# Side-chain preferences of a minibinder against a MarR-family regulator

The binder covered a largely helical surface of a MarR-family DNA-binding transcriptional regulator from Thermoactinomycetaceae. This surface combined hydrophobic side chains, exposed loop backbone and two patches rich in arginine and histidine.

Target sequence: MSDRTQMTHDTIQAFQHVVHKLRRGIQQQLEENWGVADFVFLHQLHTQGPSKGSDLSSELNVTNSHVTQHVNRMVKKGWISRHRSTDDKRIVELAITPAGTEVYNEMVKRRFQYFQQLFHTLSDEELDSLLHLLQKLID

The starting minibinder, of 89 residues: MSEEEKEEAIELVEEFLEKLKEVGLIDEEEKEELAEIFEKEIEKDFEDPAEVLEDFFVYIGYVYGNPGMSEEQKEVFEEIMEEIREVLQ

Here is the predicted structure of the unmutated complex.
Amino acid sequence: MSDRTQMTHDTIQAFQHVVHKLRRGIQQQLEENWGVADFVFLHQLHTQGPSKGSDLSSELNVTNSHVTQHVNRMVKKGWISRHRSTDDKRIVELAITPAGTEVYNEMVKRRFQYFQQLFHTLSDEELDSLLHLLQKLID
Amino acid sequence: MSEEEKEEAIELVEEFLEKLKEVGLIDEEEKEELAEIFEKEIEKDFEDPAEVLEDFFVYIGYVYGNPGMSEEQKEVFEEIMEEIREVLQ
């Protein structure tokens, strides 16, 4: 058995475990007080800005009815608001509120804290080297 | 939501997660973890099983579908979303 063949096998196995840990970091955003989809809706509105319900339906690949139901809950929580578009008052837009932004930022912070913990055994030099190696594989 | 509705939703999620595993979107360990997450999610304040199922699979699409699903994975995922809408209508 060649050393290269064994190293490739070991590297693949290690990658699978790291990918699993990274996905767990995303799962760290989950709280009993937050629904699993809350982050997805808040992230979309935070990054894209005010959006129509149909834009969310298209981006998230869900029905307009589903978007309406989820948005109604988030409006009740004060995390999303509805406004008439300044460009076309026939259009109702959904926007993240300051309270929604605070929740979104807490979710992001939890994910970041998990990743910091994941990498804690690496020195700064090792983390930089890891980044460099990953970039070579990405192109 | 009744205990019977919750049990039916849990069984559906387990079936759907198995389909996603079969097309390689998730592995066995991820399937088990996602099932546990759903069991906790369904205990939250939802009135409609369709809503919790759609929310859950929006989450899966976000976590496991980026940067993108293969065409086969997309097809299976879309079939699951359609089935959720039909079963709970």

All structures and binding outcomes were computational estimates, and none was tested by experiment. Each mutant was made from the incumbent, the best design up to that point.

## The hydrophobic centre and its flanks

The first mutant combined I37->L in binder helix 2 with E54->Q in helix 3. I37 had rested against target Q27 and L30, and E54 had hydrogen-bonded to target H66. The modelled interface improved, and this mutant became the incumbent. L37 met target Q27 and V36, while Q54 lay against target V62 and H66 and hydrogen-bonded to the side chain and backbone of T63. An amide can both donate and accept hydrogen bonds, which may have suited this loop, although neither mutation was tested alone.

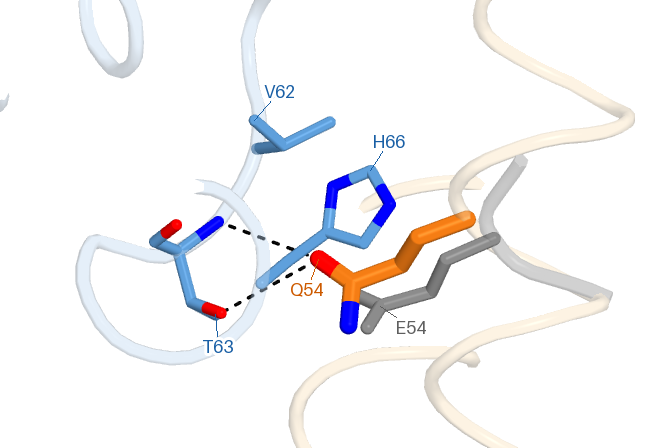
E54->Q beside target V62, T63 and H66, with the old side chain gray, the new one orange and target residues blue. In every panel, a dashed line is a polar contact in that particular model; the text counts only contacts that most of the models share.

E30->L was then paired with Q89->N. In helix 2, E30 had touched target H20 and formed a salt bridge with R23, whereas the binder's terminal Q89 had no lasting partner. The modelled interface deteriorated, and the binder could not be placed reliably. Loss of the charge pair was a plausible cause.

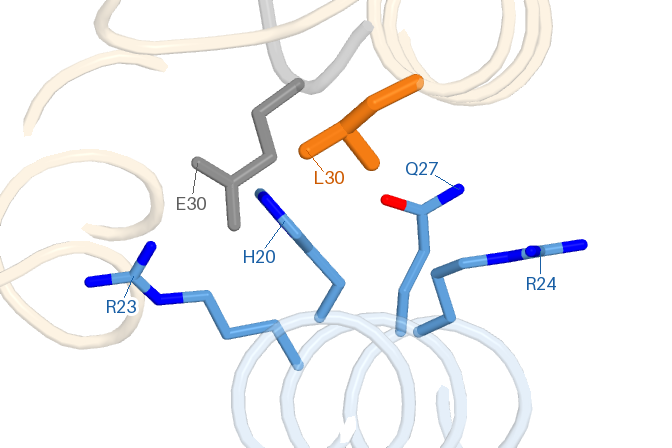
E30->L near target H20, R23, R24 and Q27.

L34->V and V58->A shortened two hydrophobic side chains. L34, in helix 2, had only grazed target Q27, and V58, in helix 3, had sat against target V40. A severe deterioration of the modelled interface followed, leaving the binding geometry uncertain. The smaller residues may have left gaps at the interface or within the binder.

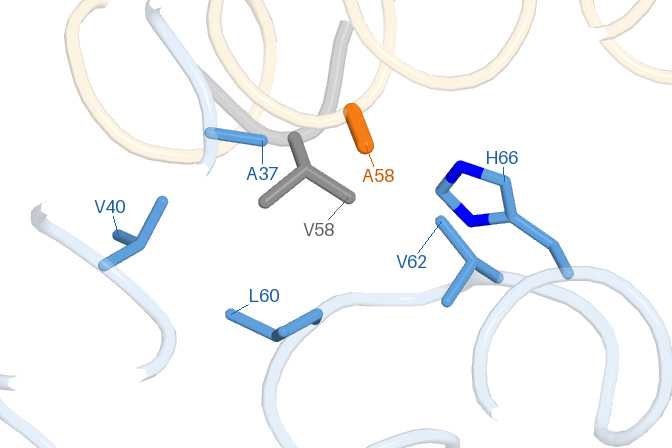
V58->A among target A37, V40, L60 and V62.

Y62->R replaced a helix 3 ring that had lain against target F39, V40 and H43. This mutation alone made the modelled interface deteriorate sharply. No dependable arrangement emerged, but a flexible, charged side chain was probably a poor substitute for a ring on this mostly nonpolar patch.

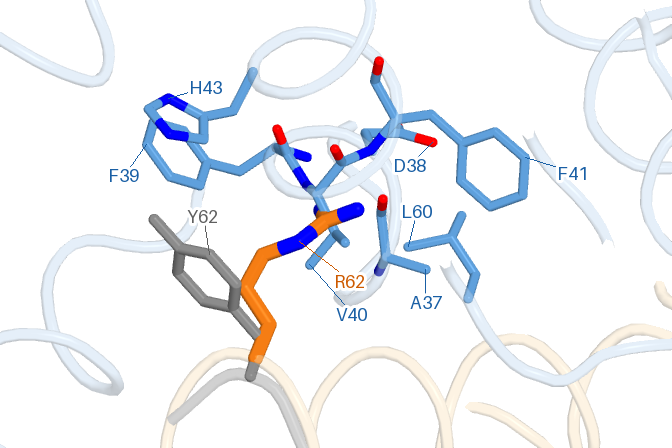
Y62->R, superimposed on the earlier design's pose, near target F39, V40 and H43.

## The basic patches and the rim

E51->H and D55->M exchanged two acids of helix 3. Both had formed salt bridges with target R73; E51 had also touched target Q69, and D55 had hydrogen-bonded to target H66 and H70. The modelled interface deteriorated greatly, with no well-defined placement. Neither replacement carried a negative charge, which presumably deprived the arginine of its partners.

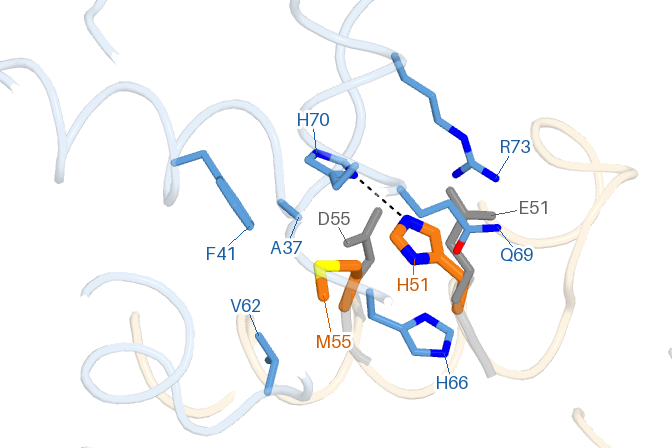
E51->H and D55->M facing target H66, Q69, H70 and R73.

D55->E kept the charge beside target H66, H70 and R73 and added one methylene group. The modelled interface deteriorated, and the new contacts could not be assigned. Charge alone therefore seemed insufficient: the site probably required the shorter reach of aspartate.

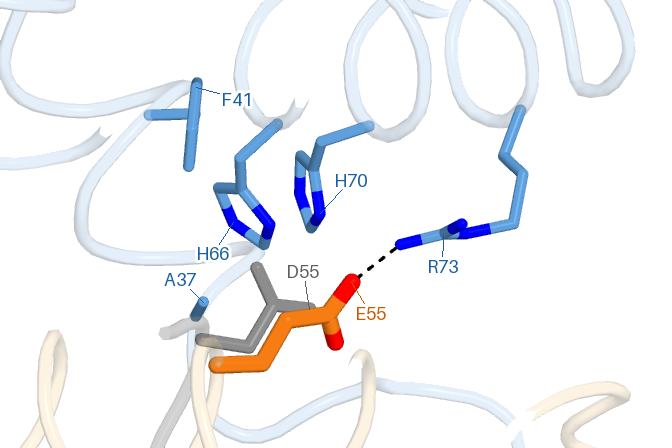
D55->E beside target A37, H66, H70 and R73.

The next mutant carried E33->A, D55->T and Y62->F. Binder E33 had paired with target R24, D55 with the cluster around target R73, and Y62 had covered target F39 and V40. Deterioration of the modelled interface was pronounced, and the binder's position was unresolved. Removing an acid from each basic patch could account for this, so little could be concluded about phenylalanine.

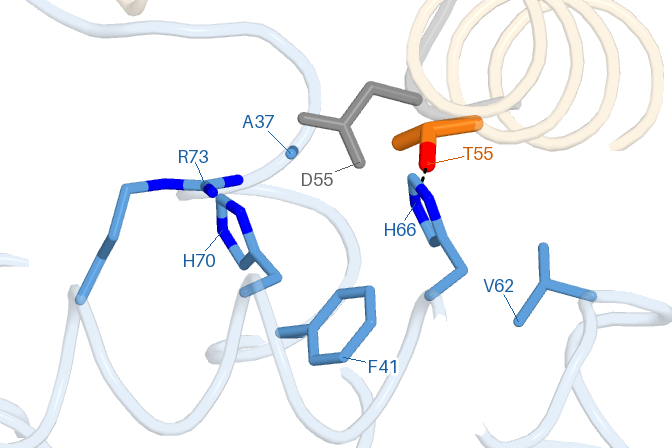
D55->T with target H66, H70 and R73.

F56->L in helix 3 accompanied R85->E in helix 4. F56 had brushed target V36, while R85 had hydrogen-bonded to target N61 and leaned on T63. The modelled interface deteriorated. The binder shifted, L56 and E85 made only marginal contact, and Q54 lost its bond to the backbone of target T63 while gaining one to target Q69. Either the lost loop bonds or altered packing inside the binder could have been responsible.

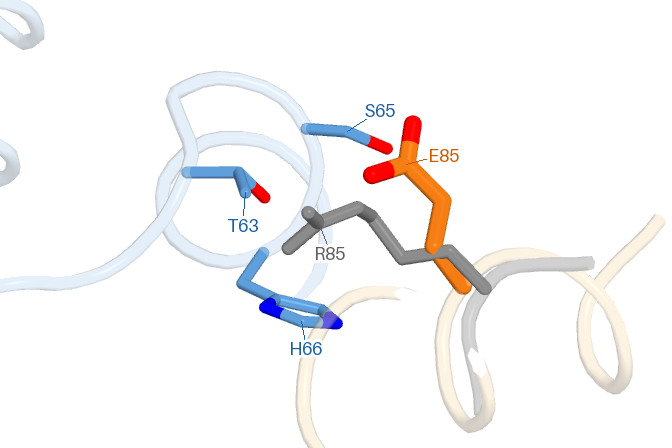
R85->E near target T63, S65 and H66, with the old binder superimposed on the new pose.

Y64->T changed a helix 3 residue that had lain along target R23 and hydrogen-bonded to Q27. The modelled interface deteriorated, giving no trustworthy geometry. Threonine retained a hydroxyl but was probably too short to reach those partners, and its branched side chain tends to suit helices poorly.

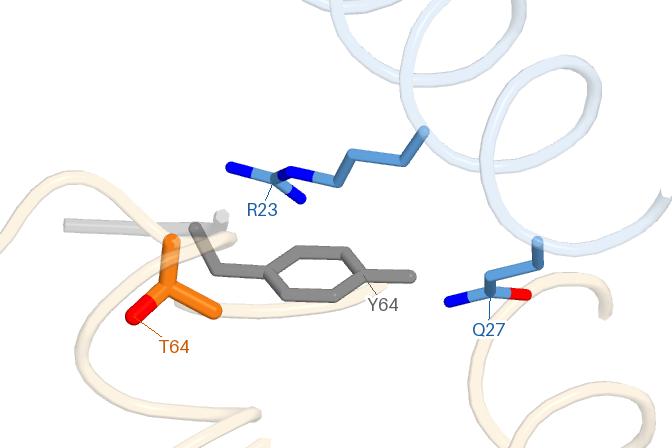
Y64->T beside target R23 and Q27.

E51->D shortened the binder acid that had contacted target Q69 and R73. With this single change the modelled interface improved, and the mutant replaced the incumbent. D51 kept the Q69 contact and the R73 salt bridge and added hydrogen bonding to target H66. Elsewhere, binder E47 reached target Q69 and binder E78 bonded to target N61, although D55 lost a backbone bond to target H66. The shorter acid may have let helix 3 settle more snugly.

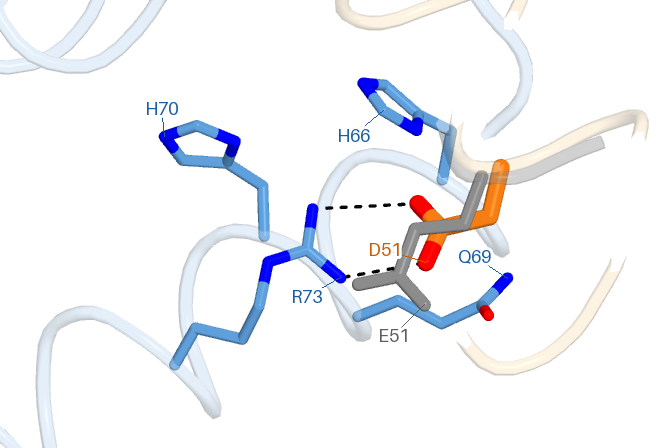
E51->D facing target H66, Q69, H70 and R73.

## The loops and their neighbouring helices

D45->E, Q54->Y and M81->K were introduced together. Binder D45 had skimmed target R73 and K76, Q54 had bonded to target T63, and M81 had lightly touched target L60 to V62. The modelled interface deteriorated. K81 bonded to the backbone of target L60 and N61, but Y54 merely rested on target H66, and D51 lost its salt bridge. E45 remained peripheral. The bulky ring may have disturbed the polar network nearby.

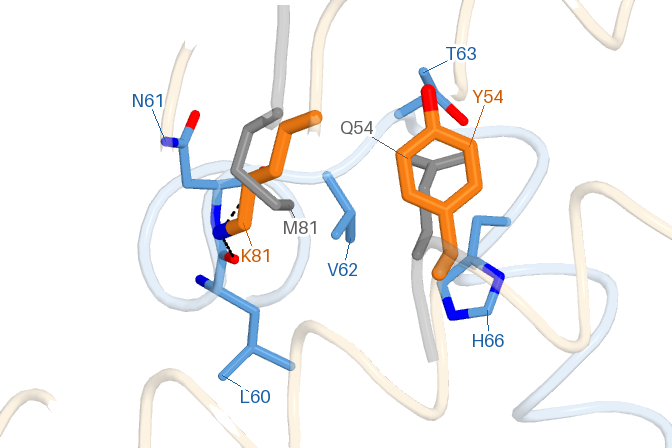
Q54->Y and M81->K along target L60 to T63 and H66.

K44->Y was combined with D55->E. K44, in a binder loop, had hydrogen-bonded to the backbone of target E32 and W34, and D55 had engaged target H70 and R73. The modelled interface deteriorated steeply, and no convincing complex was obtained. D55->E alone had cost less, suggesting an added penalty from losing the lysine, though the incumbent had since changed.

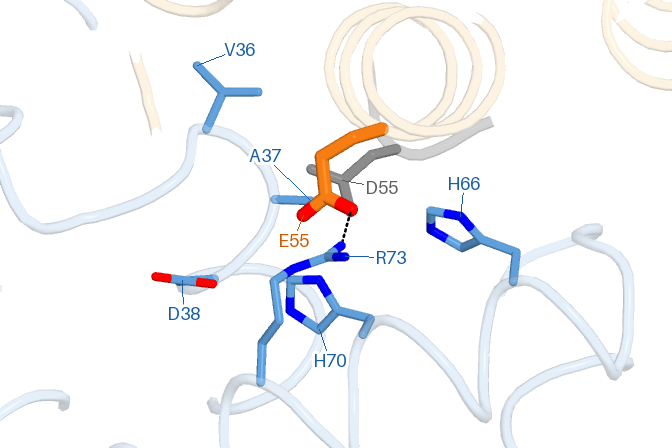
D55->E among target A37, H66, H70 and R73.

Another mutant brought together E33->D, F46->Y and Y62->H. Binder E33 had formed a salt bridge with target R24, the loop residue F46 had leaned on target R73, and Y62 on target F39 and V40. The modelled interface improved greatly, and all three mutations passed into the incumbent. Those interactions survived, while D33 added a backbone hydrogen bond with target Q27 and H62 a hydrogen bond to target R111. Adding polar bonds while preserving charge and ring packing probably helped, but the credit could not be divided.

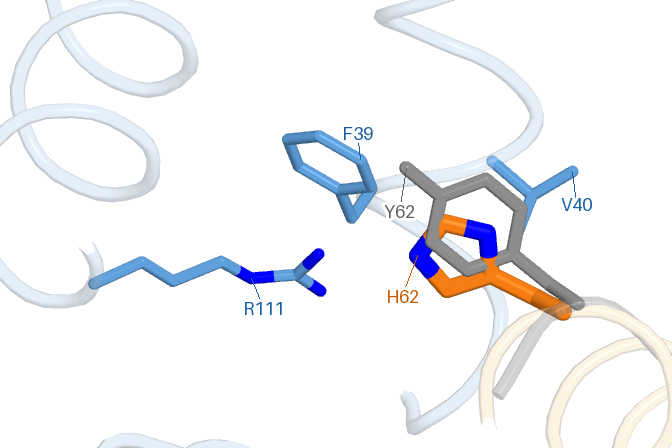
Y62->H with target F39, V40 and R111.

K44->M, Q54->V and E78->P replaced binder residues that had hydrogen-bonded to target loops, at E32 and W34, at T63 and at N61 respectively. The modelled interface deteriorated severely. M44 lay against target N33 to G35 and V54 against target V62 and H66, both without hydrogen bonds, and P78 had no steady partner. Nonpolar contact apparently could not replace those bonds, and proline may also have distorted helix 4.

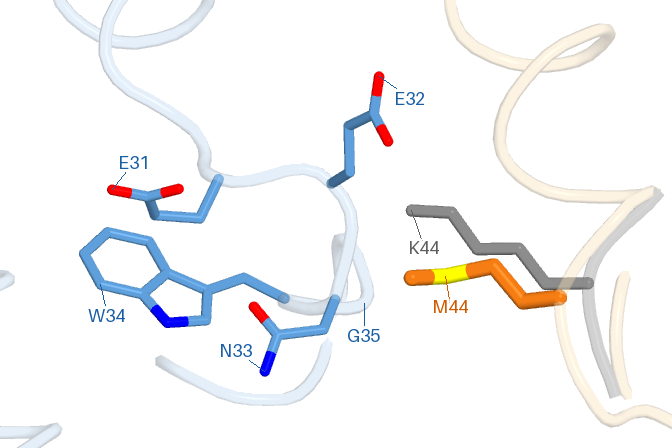
K44->M beside target E31 to G35.

E41->L, K44->A and Y59->F came next. Binder E41 had bonded to the backbone of target V36, K44 to that of target E32 and W34, and Y59 had nestled against target L30 and V36. A large deterioration of the modelled interface left the binder's placement in doubt. Leucine and alanine side chains cannot form hydrogen bonds, which offered a likely explanation; the role of the tyrosine hydroxyl remained unknown.

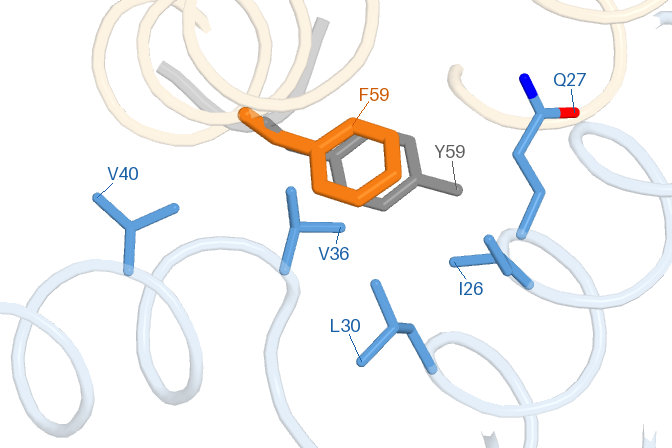
Y59->F near target Q27, L30, V36 and V40.

D48->R, D51->E and D55->A altered three binder acids. D48 had grazed target Q69, while D51 and D55 had both bonded to target H66 and R73. The modelled interface deteriorated sharply. All three new residues made only glancing contact, and a fresh salt bridge from binder D45 to target R73 did not compensate. This was consistent with a need for short acids at positions 51 and 55.

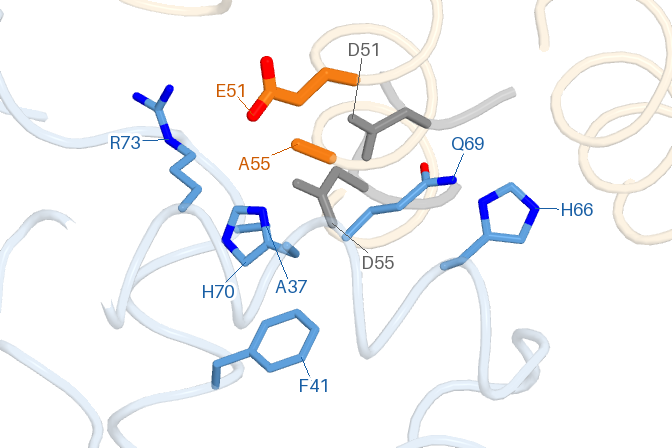
D51->E and D55->A facing target H66, Q69, H70 and R73.

## The interface as a whole

The best design carried E33->D, I37->L, F46->Y, E51->D, E54->Q and Y62->H, and its modelled interface was confidently predicted and greatly improved over the start.

Its sequence: MSEEEKEEAIELVEEFLEKLKEVGLIDEEEKEDLAELFEKEIEKDYEDPADVLQDFFVYIGHVYGNPGMSEEQKEVFEEIMEEIREVLQ

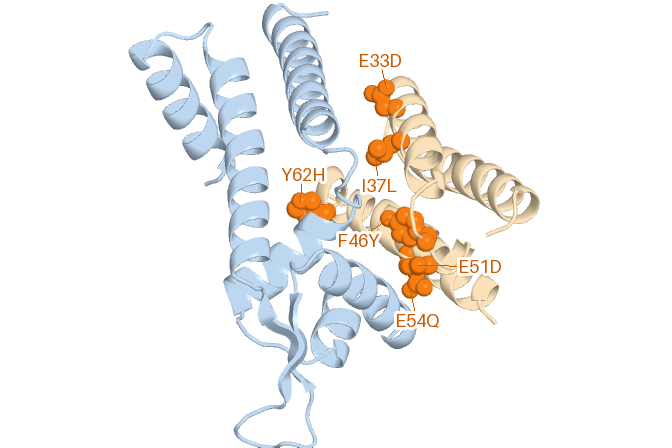
The final complex, with the target pale blue, the binder pale orange and side chains that differ from the start as orange spheres.

The predictions favored aspartates at binder positions 51 and 55, facing the target's H66, H70 and R73; at each, a single mutation showed aspartate outperforming glutamate. They also favored a ring at binder position 62 against target F39 and V40, and tyrosine over threonine at position 64 beside target R23.

Combined mutations gave less direct support for acids at binder positions 30 and 33 opposite target R23 and R24, for hydrophobic bulk at binder positions 37 and 58, and for hydrogen-bonding side chains at binder positions 41, 44 and 54 along the target's loops. The changes predicted to be worth avoiding were removal of the acids facing the basic patches, arginine at position 62, shrinkage of the packing residues, and nonpolar replacement of side chains that bonded to the target's backbone.